# A minibinder for a YbgC/YbaW acyl-CoA thioester hydrolase

The target is an acyl-CoA thioester hydrolase of the YbgC/YbaW family from Actinomycetota, possibly a single domain of the full protein. Its binding site combines loops near both ends of the chain with neighbouring stretches of helix.

Target sequence: MGGAPELGRVSGRRPPFKYSALTRVWFSDTDAQGVVYYGRYLPYFDHARTEYHRHLGTLSVAGAEFVMRASAVEYHAPARFDDLLECFVRISRLGHTSVTYDCAAYRLPDDVLMVTATQTLVLVDPVARRPTPIPESARAPIRAFEGVDLAE

Starting binder, 71 residues: GKEEEKAKKKEVKDLHHEIFALAAELHEKWGGKKVKEYFEILVPLYEAASAMDLDKLREIREDLKEMIKNA

Predicted starting complex, target first:
Amino acid sequence: MGGAPELGRVSGRRPPFKYSALTRVWFSDTDAQGVVYYGRYLPYFDHARTEYHRHLGTLSVAGAEFVMRASAVEYHAPARFDDLLECFVRISRLGHTSVTYDCAAYRLPDDVLMVTATQTLVLVDPVARRPTPIPESARAPIRAFEGVDLAE
Amino acid sequence: GKEEEKAKKKEVKDLHHEIFALAAELHEKWGGKKVKEYFEILVPLYEAASAMDLDKLREIREDLKEMIKNA
């Protein structure tokens, strides 16, 4: 799993999640009322998902990349400038070419659930621009990491 | 039957989560620098959980507790 530094961390604190990354709400993330513009949560989850794959060594899989197909977001409480968000990510399902993630952002230190998302990404061959089967080289580390919490 | 199977699945799941938390603790004590050894723990954990092998899971748990103590 590479020598590159990670910005996320492994955590057993909130099963079934096993990995999170911290994000600080920047002023530029907020609207006129001082709350995070709802679209900015997607980059926060992108950050967590990227660090998750860095941890597993699956950022690039045989030259293919994961591409967003769908994202469903629920907003439970508004985050504000300078809030610290612990953004959890896990893979809940591996399909033939697709991966389903569960994401949850909690405000620290009070552990308030701010936002959740379910995201479907597809592994795409960038040359053919077509979905490609997820190879065992990606499945194996995901399977080992998620364990009983993974649907295949 | 069905209730016993469901109870065993829950026990496997709970034990897997407990063991994962120990593996995470060990990974942190290693400063995140023993990545290969960390994944060498996760693979047998997954295999034992998939096989619903509670005895093996308990063995892994005790092995990890000892490794943490010595880390």

Helix 1 of the binder lies mainly against the target's loops, around V10 and V148, while helix 2 meets helical target residues such as L56 and A144. All structures and changes in binding described here are computed, not measured. Each variant is built on the running best, initially the starting binder, and compared with it.

## 1. V43→I

Binder V43, in helix 2, only grazes target A144. Would the V43→I variant be preferred over the running best?

No; neither is predicted to bind better. Isoleucine also just grazes A144, so its extra carbon apparently adds little. V43 stays.

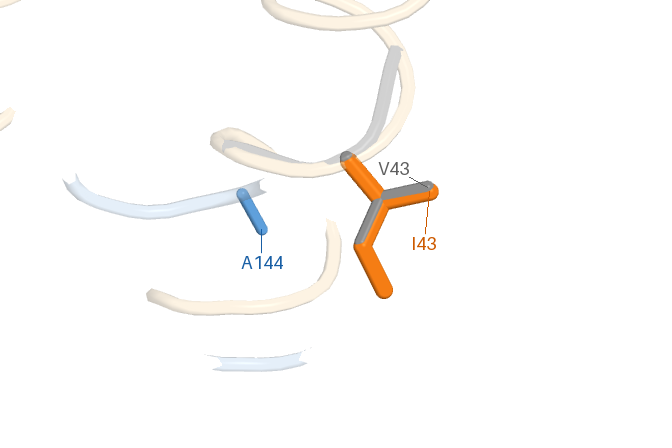
V43→I beside target A144, with the old side chain in gray, the new one in orange and the target's residues in blue. The close-ups each come from a single predicted structure, whose polar contacts are dashed; the description keeps to bonds found in a majority of the models.

## 2. H16→Y

Binder H16, in helix 1, rests against target G147 and V148. Can H16→Y be regarded as beneficial?

Yes, it is predicted to be beneficial. Tyrosine keeps V148, trades G147 for target K18 and hydrogen-bonds to the backbone of target E146. The longer side chain probably bridges the two ends of the target chain well enough to outweigh a lost contact between binder Y46 and target A144. Y16 is carried forward.

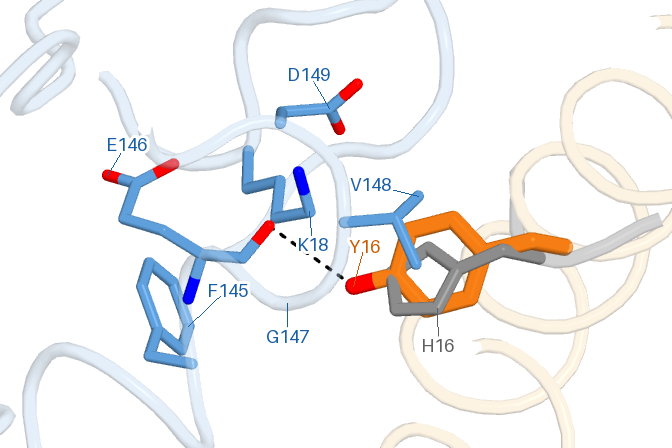
H16→Y with target K18 and the stretch from F145 to D149.

## 3. Y46→S + A49→M

In helix 2, binder Y46 lies against target R143 and G147, and binder A49 brushes target V148. Could Y46→S + A49→M weaken the interaction?

Yes, the prediction is much weaker binding, and the pair is dropped. No reliable bound arrangement emerges. Losing the aromatic ring or crowding position 49 could be responsible, but the two cannot be separated.

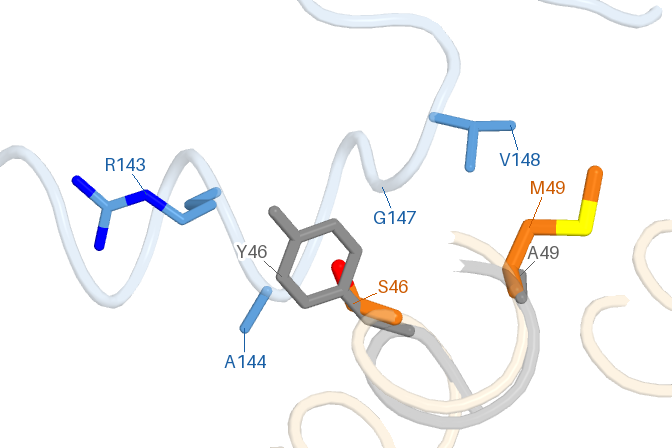
Y46→S + A49→M with target R143, A144, G147 and V148.

## 4. F20→W

Binder F20, in helix 1, sits among target V10, G12, K18 and F145. Might the F20→W variant be expected to bind more poorly?

Yes, poorer binding is expected. Tryptophan keeps those partners, adds target S11 and hydrogen-bonds to the F145 backbone, but binder A24 and Y38 both lose target V10. The larger ring may fit only at its neighbours' expense, so F20 stays.

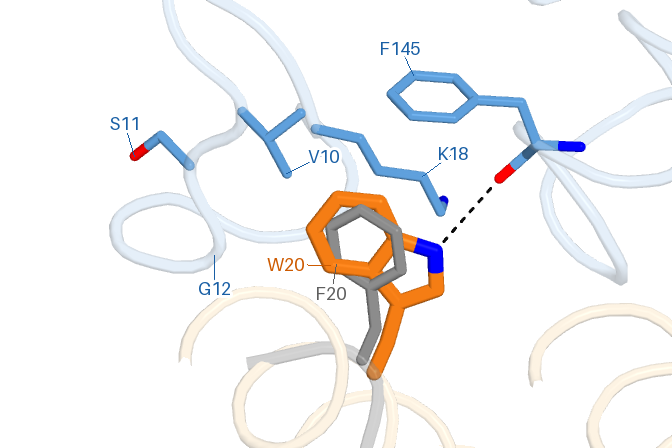
F20→W among target V10, S11, G12, K18 and F145.

## 5. V35→K

Binder V35, in helix 2, has no lasting contact with the target. Does V35→K damage the interface?

No, it is predicted to benefit binding. Lysine forms a salt bridge with target E6 and a hydrogen bond to the backbone of target H55. Its length and positive charge seem to recruit polar partners unavailable to valine. K35 joins Y16 in the running best.

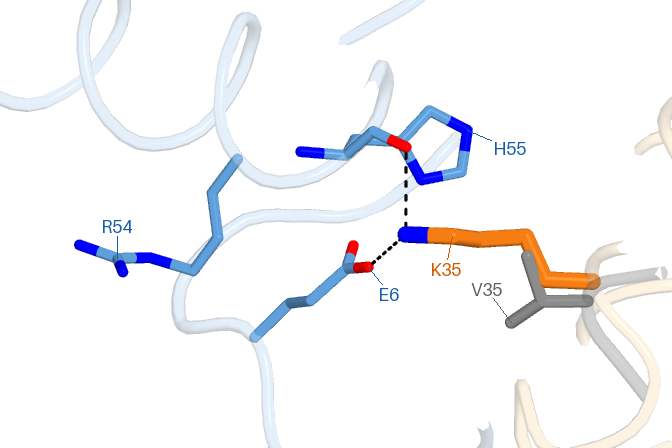
V35→K with target E6, R54 and H55.

## 6. Y38→R

Binder Y38, in helix 2, leans on target V10. Would the Y38→R variant be preferred for engaging the target?

No, the running best is predicted to bind better and is kept. Arginine leaves V10 to lie against target H55 and hydrogen-bond to it. Elsewhere, binder K13 gains target V148 and binder F39 gains target A144. These additions apparently cannot replace an aromatic ring against nonpolar V10.

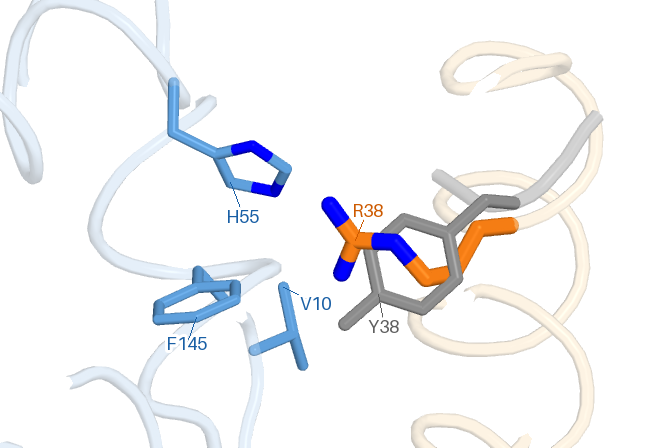
Y38→R with target V10, H55 and F145.

## 7. F20→I + A49→G

Binder F20 now touches target V10, K18 and F145, while binder A49 skims target V148. Can F20→I + A49→G be regarded as beneficial?

No, it is computed to be detrimental and is set aside. Isoleucine retains only K18, and glycine still skims V148. Binder Y16 also loses target K18 and its hydrogen bond to target E146. The missing ring is a plausible cause, although glycine may also loosen helix 2.

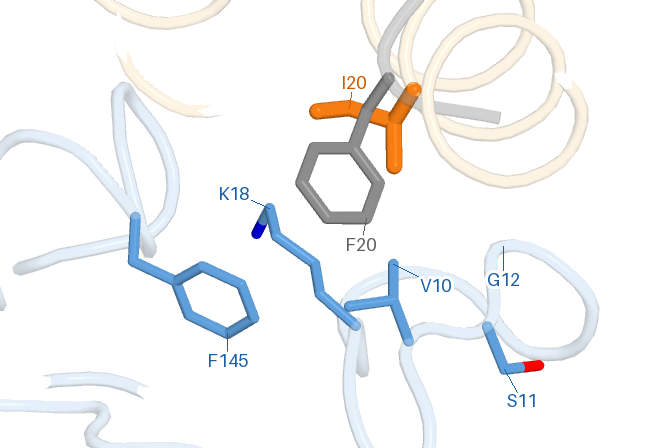
F20→I among target V10, S11, G12, K18 and F145.

## 8. A21→D

Binder A21, in helix 1, makes glancing contact with target G12. Could A21→D weaken the interaction?

Yes, weaker binding is predicted, so A21 stays. Aspartate hardly engages G12 either, but binder H17 no longer nestles against target P15 and D149, and binder H27 loses target V10. Binder Y16 gains target G147, and binder K35 gains hydrogen bonds to the target backbone at M1 and R54. The charge may nudge helix 1 into a less favorable position.

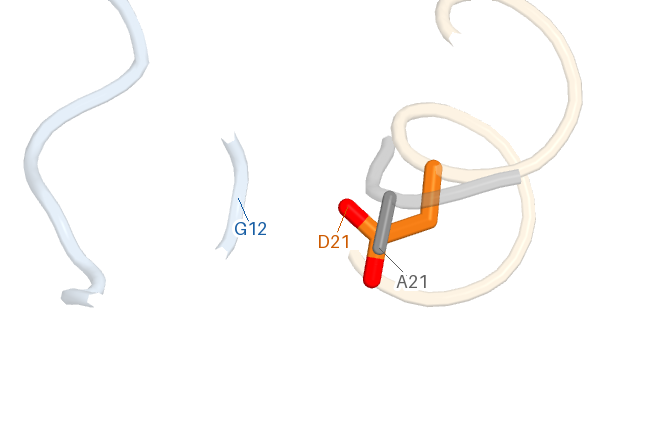
A21→D beside target G12.

## 9. S50→F

Binder S50, in helix 2, is just within reach of target V148. Might the S50→F variant bind more poorly?

No; predicted binding is similar. The ring makes no more of V148 than serine does, suggesting that this position lies at the rim of the interface. S50 is retained.

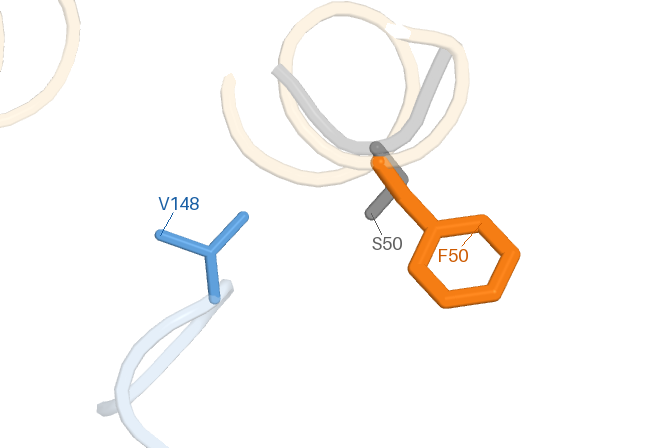
S50→F beside target V148.

## 10. A24→G

Binder A24, in helix 1, sets its methyl group against target V10. Does A24→G damage the interface?

Yes, binding is expected to suffer. Glycine scarcely reaches V10, and binder H17 loses its close fit against target D149. Removing the methyl probably costs both nonpolar contact and helix stability. A24 stays.

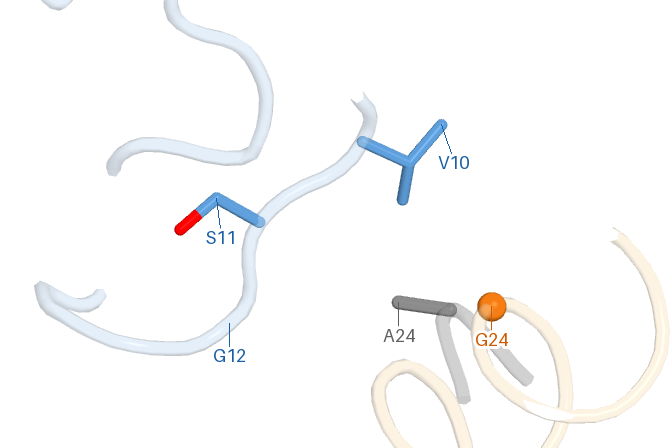
A24→G with target V10, S11 and G12.

## 11. F20→L

The ring of binder F20 spans target V10, K18 and F145. Would the F20→L variant be preferred over the running best?

No, the running best is predicted to bind far better and remains in place. The variant cannot be placed on the target with confidence. Since leucine is also hydrophobic, the site probably depends on phenylalanine's size and flat shape.

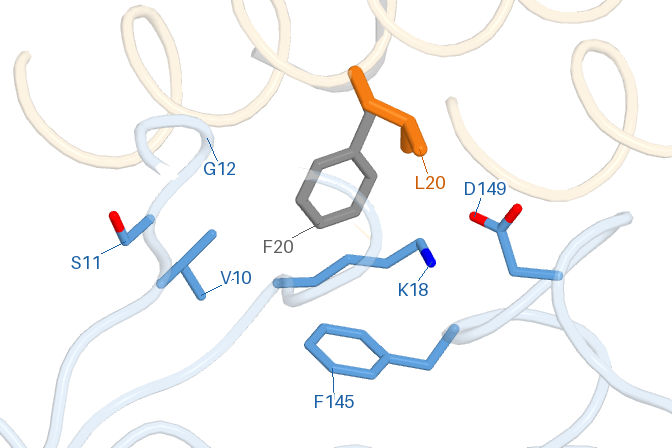
F20→L with target V10, S11, G12, K18, F145 and D149.

## 12. K33→H + A49→I

Binder K33, in the loop after helix 1, has no consistent target partner, and binder A49 lightly touches target V148. Can K33→H + A49→I be regarded as beneficial?

No, it is predicted to be strongly detrimental and is discarded. There is no dependable complex to explain why. Histidine might alter the loop, or branched isoleucine might suit helix 2 poorly.

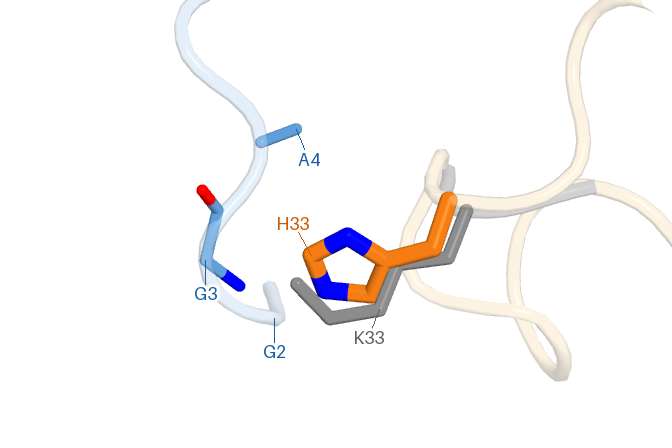
K33→H with target G2, G3 and A4.

## 13. H17→M + K35→V

Binder H17, in helix 1, touches target P15 and hydrogen-bonds to target D149, while binder K35 engages target E6 and H55. Could H17→M + K35→V weaken the interaction?

Yes, a large loss of binding is predicted, and neither substitution is kept. The bound geometry is uncertain, but these nonpolar side chains are unsuited to the former polar bonds. Valine undoes the gain of variant 5; methionine's share of the loss is unknown.

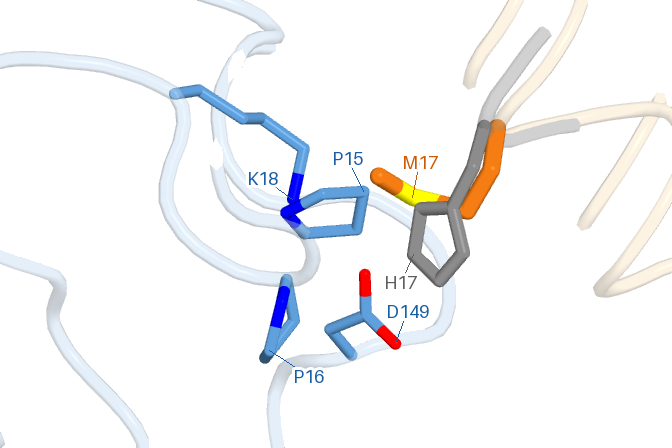
H17→M with target P15, P16, K18 and D149.

## 14. S50→Y

Binder S50 still only brushes target V148. Might the S50→Y variant be expected to bind more poorly?

No; modelled binding is about the same. Tyrosine, like phenylalanine, remains marginal to V148, which again suggests a tolerant edge position. The running best is unchanged.

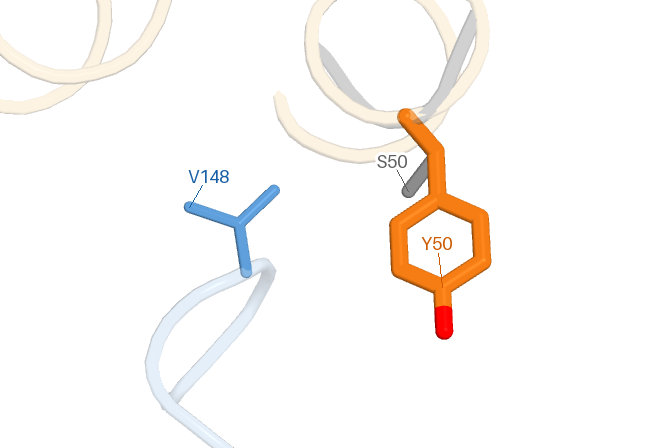
S50→Y beside target V148.

## 15. K33→Y

The binder's loop residue K33 makes no persistent target contact. Does K33→Y damage the interface?

Yes, binding is predicted to suffer, so K33 stays. Tyrosine lies against target G2 and G3 and hydrogen-bonds to the G3 backbone. These added contacts do not explain the decline, though a glycine-rich chain end may be too mobile to offer much grip.

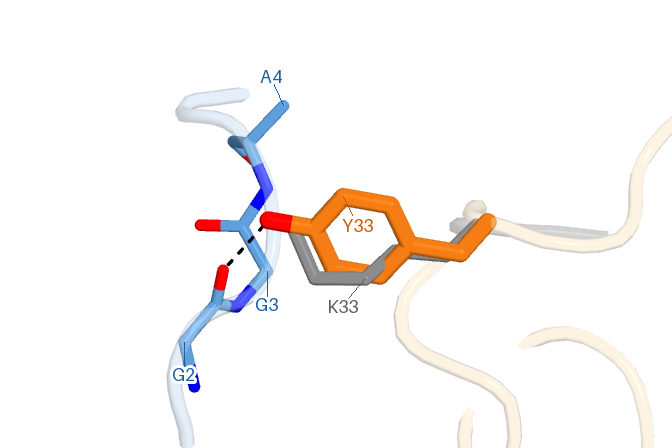
K33→Y with target G2, G3 and A4.

## 16. Y38→F + S50→I

Binder Y38 rests on target V10, and binder S50 grazes target V148. Would the Y38→F + S50→I variant be preferred over the running best?

Yes, it is predicted to bind far better, and both substitutions are carried forward. F38 keeps V10 and adds target H55 and F145, while binder A24 gains target S11. I50 only grazes V148. Shedding the hydroxyl may let the ring settle into a largely nonpolar patch, but neither substitution is tested alone, so the gain belongs to the pair.

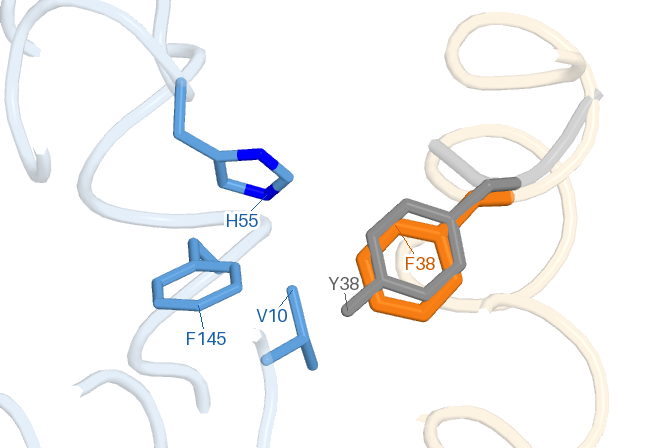
Y38→F with target V10, H55 and F145.

## 17. A21→P

Binder A21 now sits snugly against target G12. Can A21→P be regarded as beneficial?

No, it is predicted to be inconsequential, and A21 stays. Proline keeps G12, and binder F39 gains target P141, while binder H17, F20 and A24 lose target P15, F145 and V10, respectively. The contacts do not explain why a residue that usually strains helices is tolerated here.

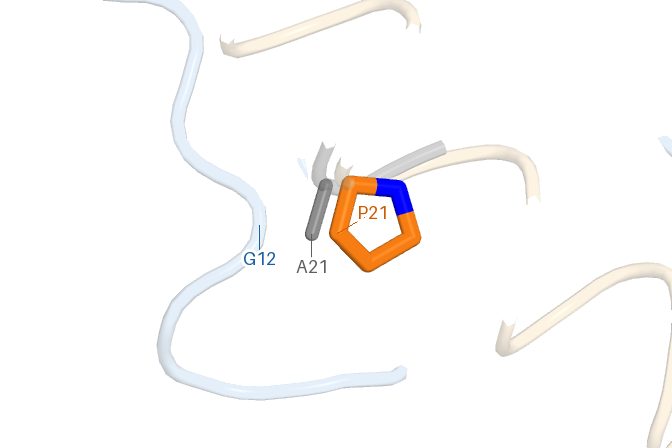
A21→P beside target G12.

## What does this target want from a binder?

The overall best is variant 16, which carries H16→Y + V35→K + Y38→F + S50→I and is predicted to bind far better than the start, with a confidently modelled interface.

Final sequence: GKEEEKAKKKEVKDLYHEIFALAAELHEKWGGKKKKEFFEILVPLYEAAIAMDLDKLREIREDLKEMIKNA

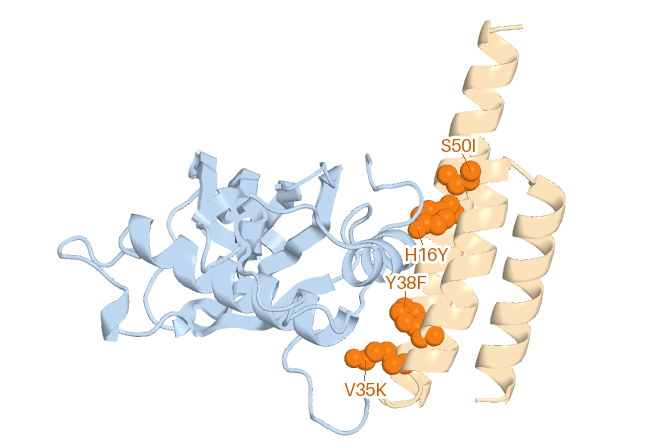
The whole final complex, with the target in pale blue, the binder in pale orange and the side chains that differ from the start as orange spheres.

The predictions favor an aromatic centre, with phenylalanines at binder positions 20 and 38 sharing target V10 and F145. Binder A24 and H27 also cover V10, while binder F39, L42 and Y46 extend the interface across target L56, A144 and R143.

Around that centre, they favor side chains that reach specific polar partners: tyrosine at 16 for the target's E146 backbone and lysine at 35 for its E6 and H55. Binder H17 supplies a hydrogen bond to target D149, although its value, like that of Y46, is not isolated. Binder positions 43 and 50 appear tolerant of the substitutions tried.

The predictions argue against a larger ring or an aliphatic side chain at binder position 20, arginine at 38, aspartate at 21, glycine at 24 and tyrosine at 33. Alanine is the cautious choice at 49, where every replacement comes in a losing pair. Above all, they favor adding polar bonds at the edges while preserving the close nonpolar fit around target V10 and F145.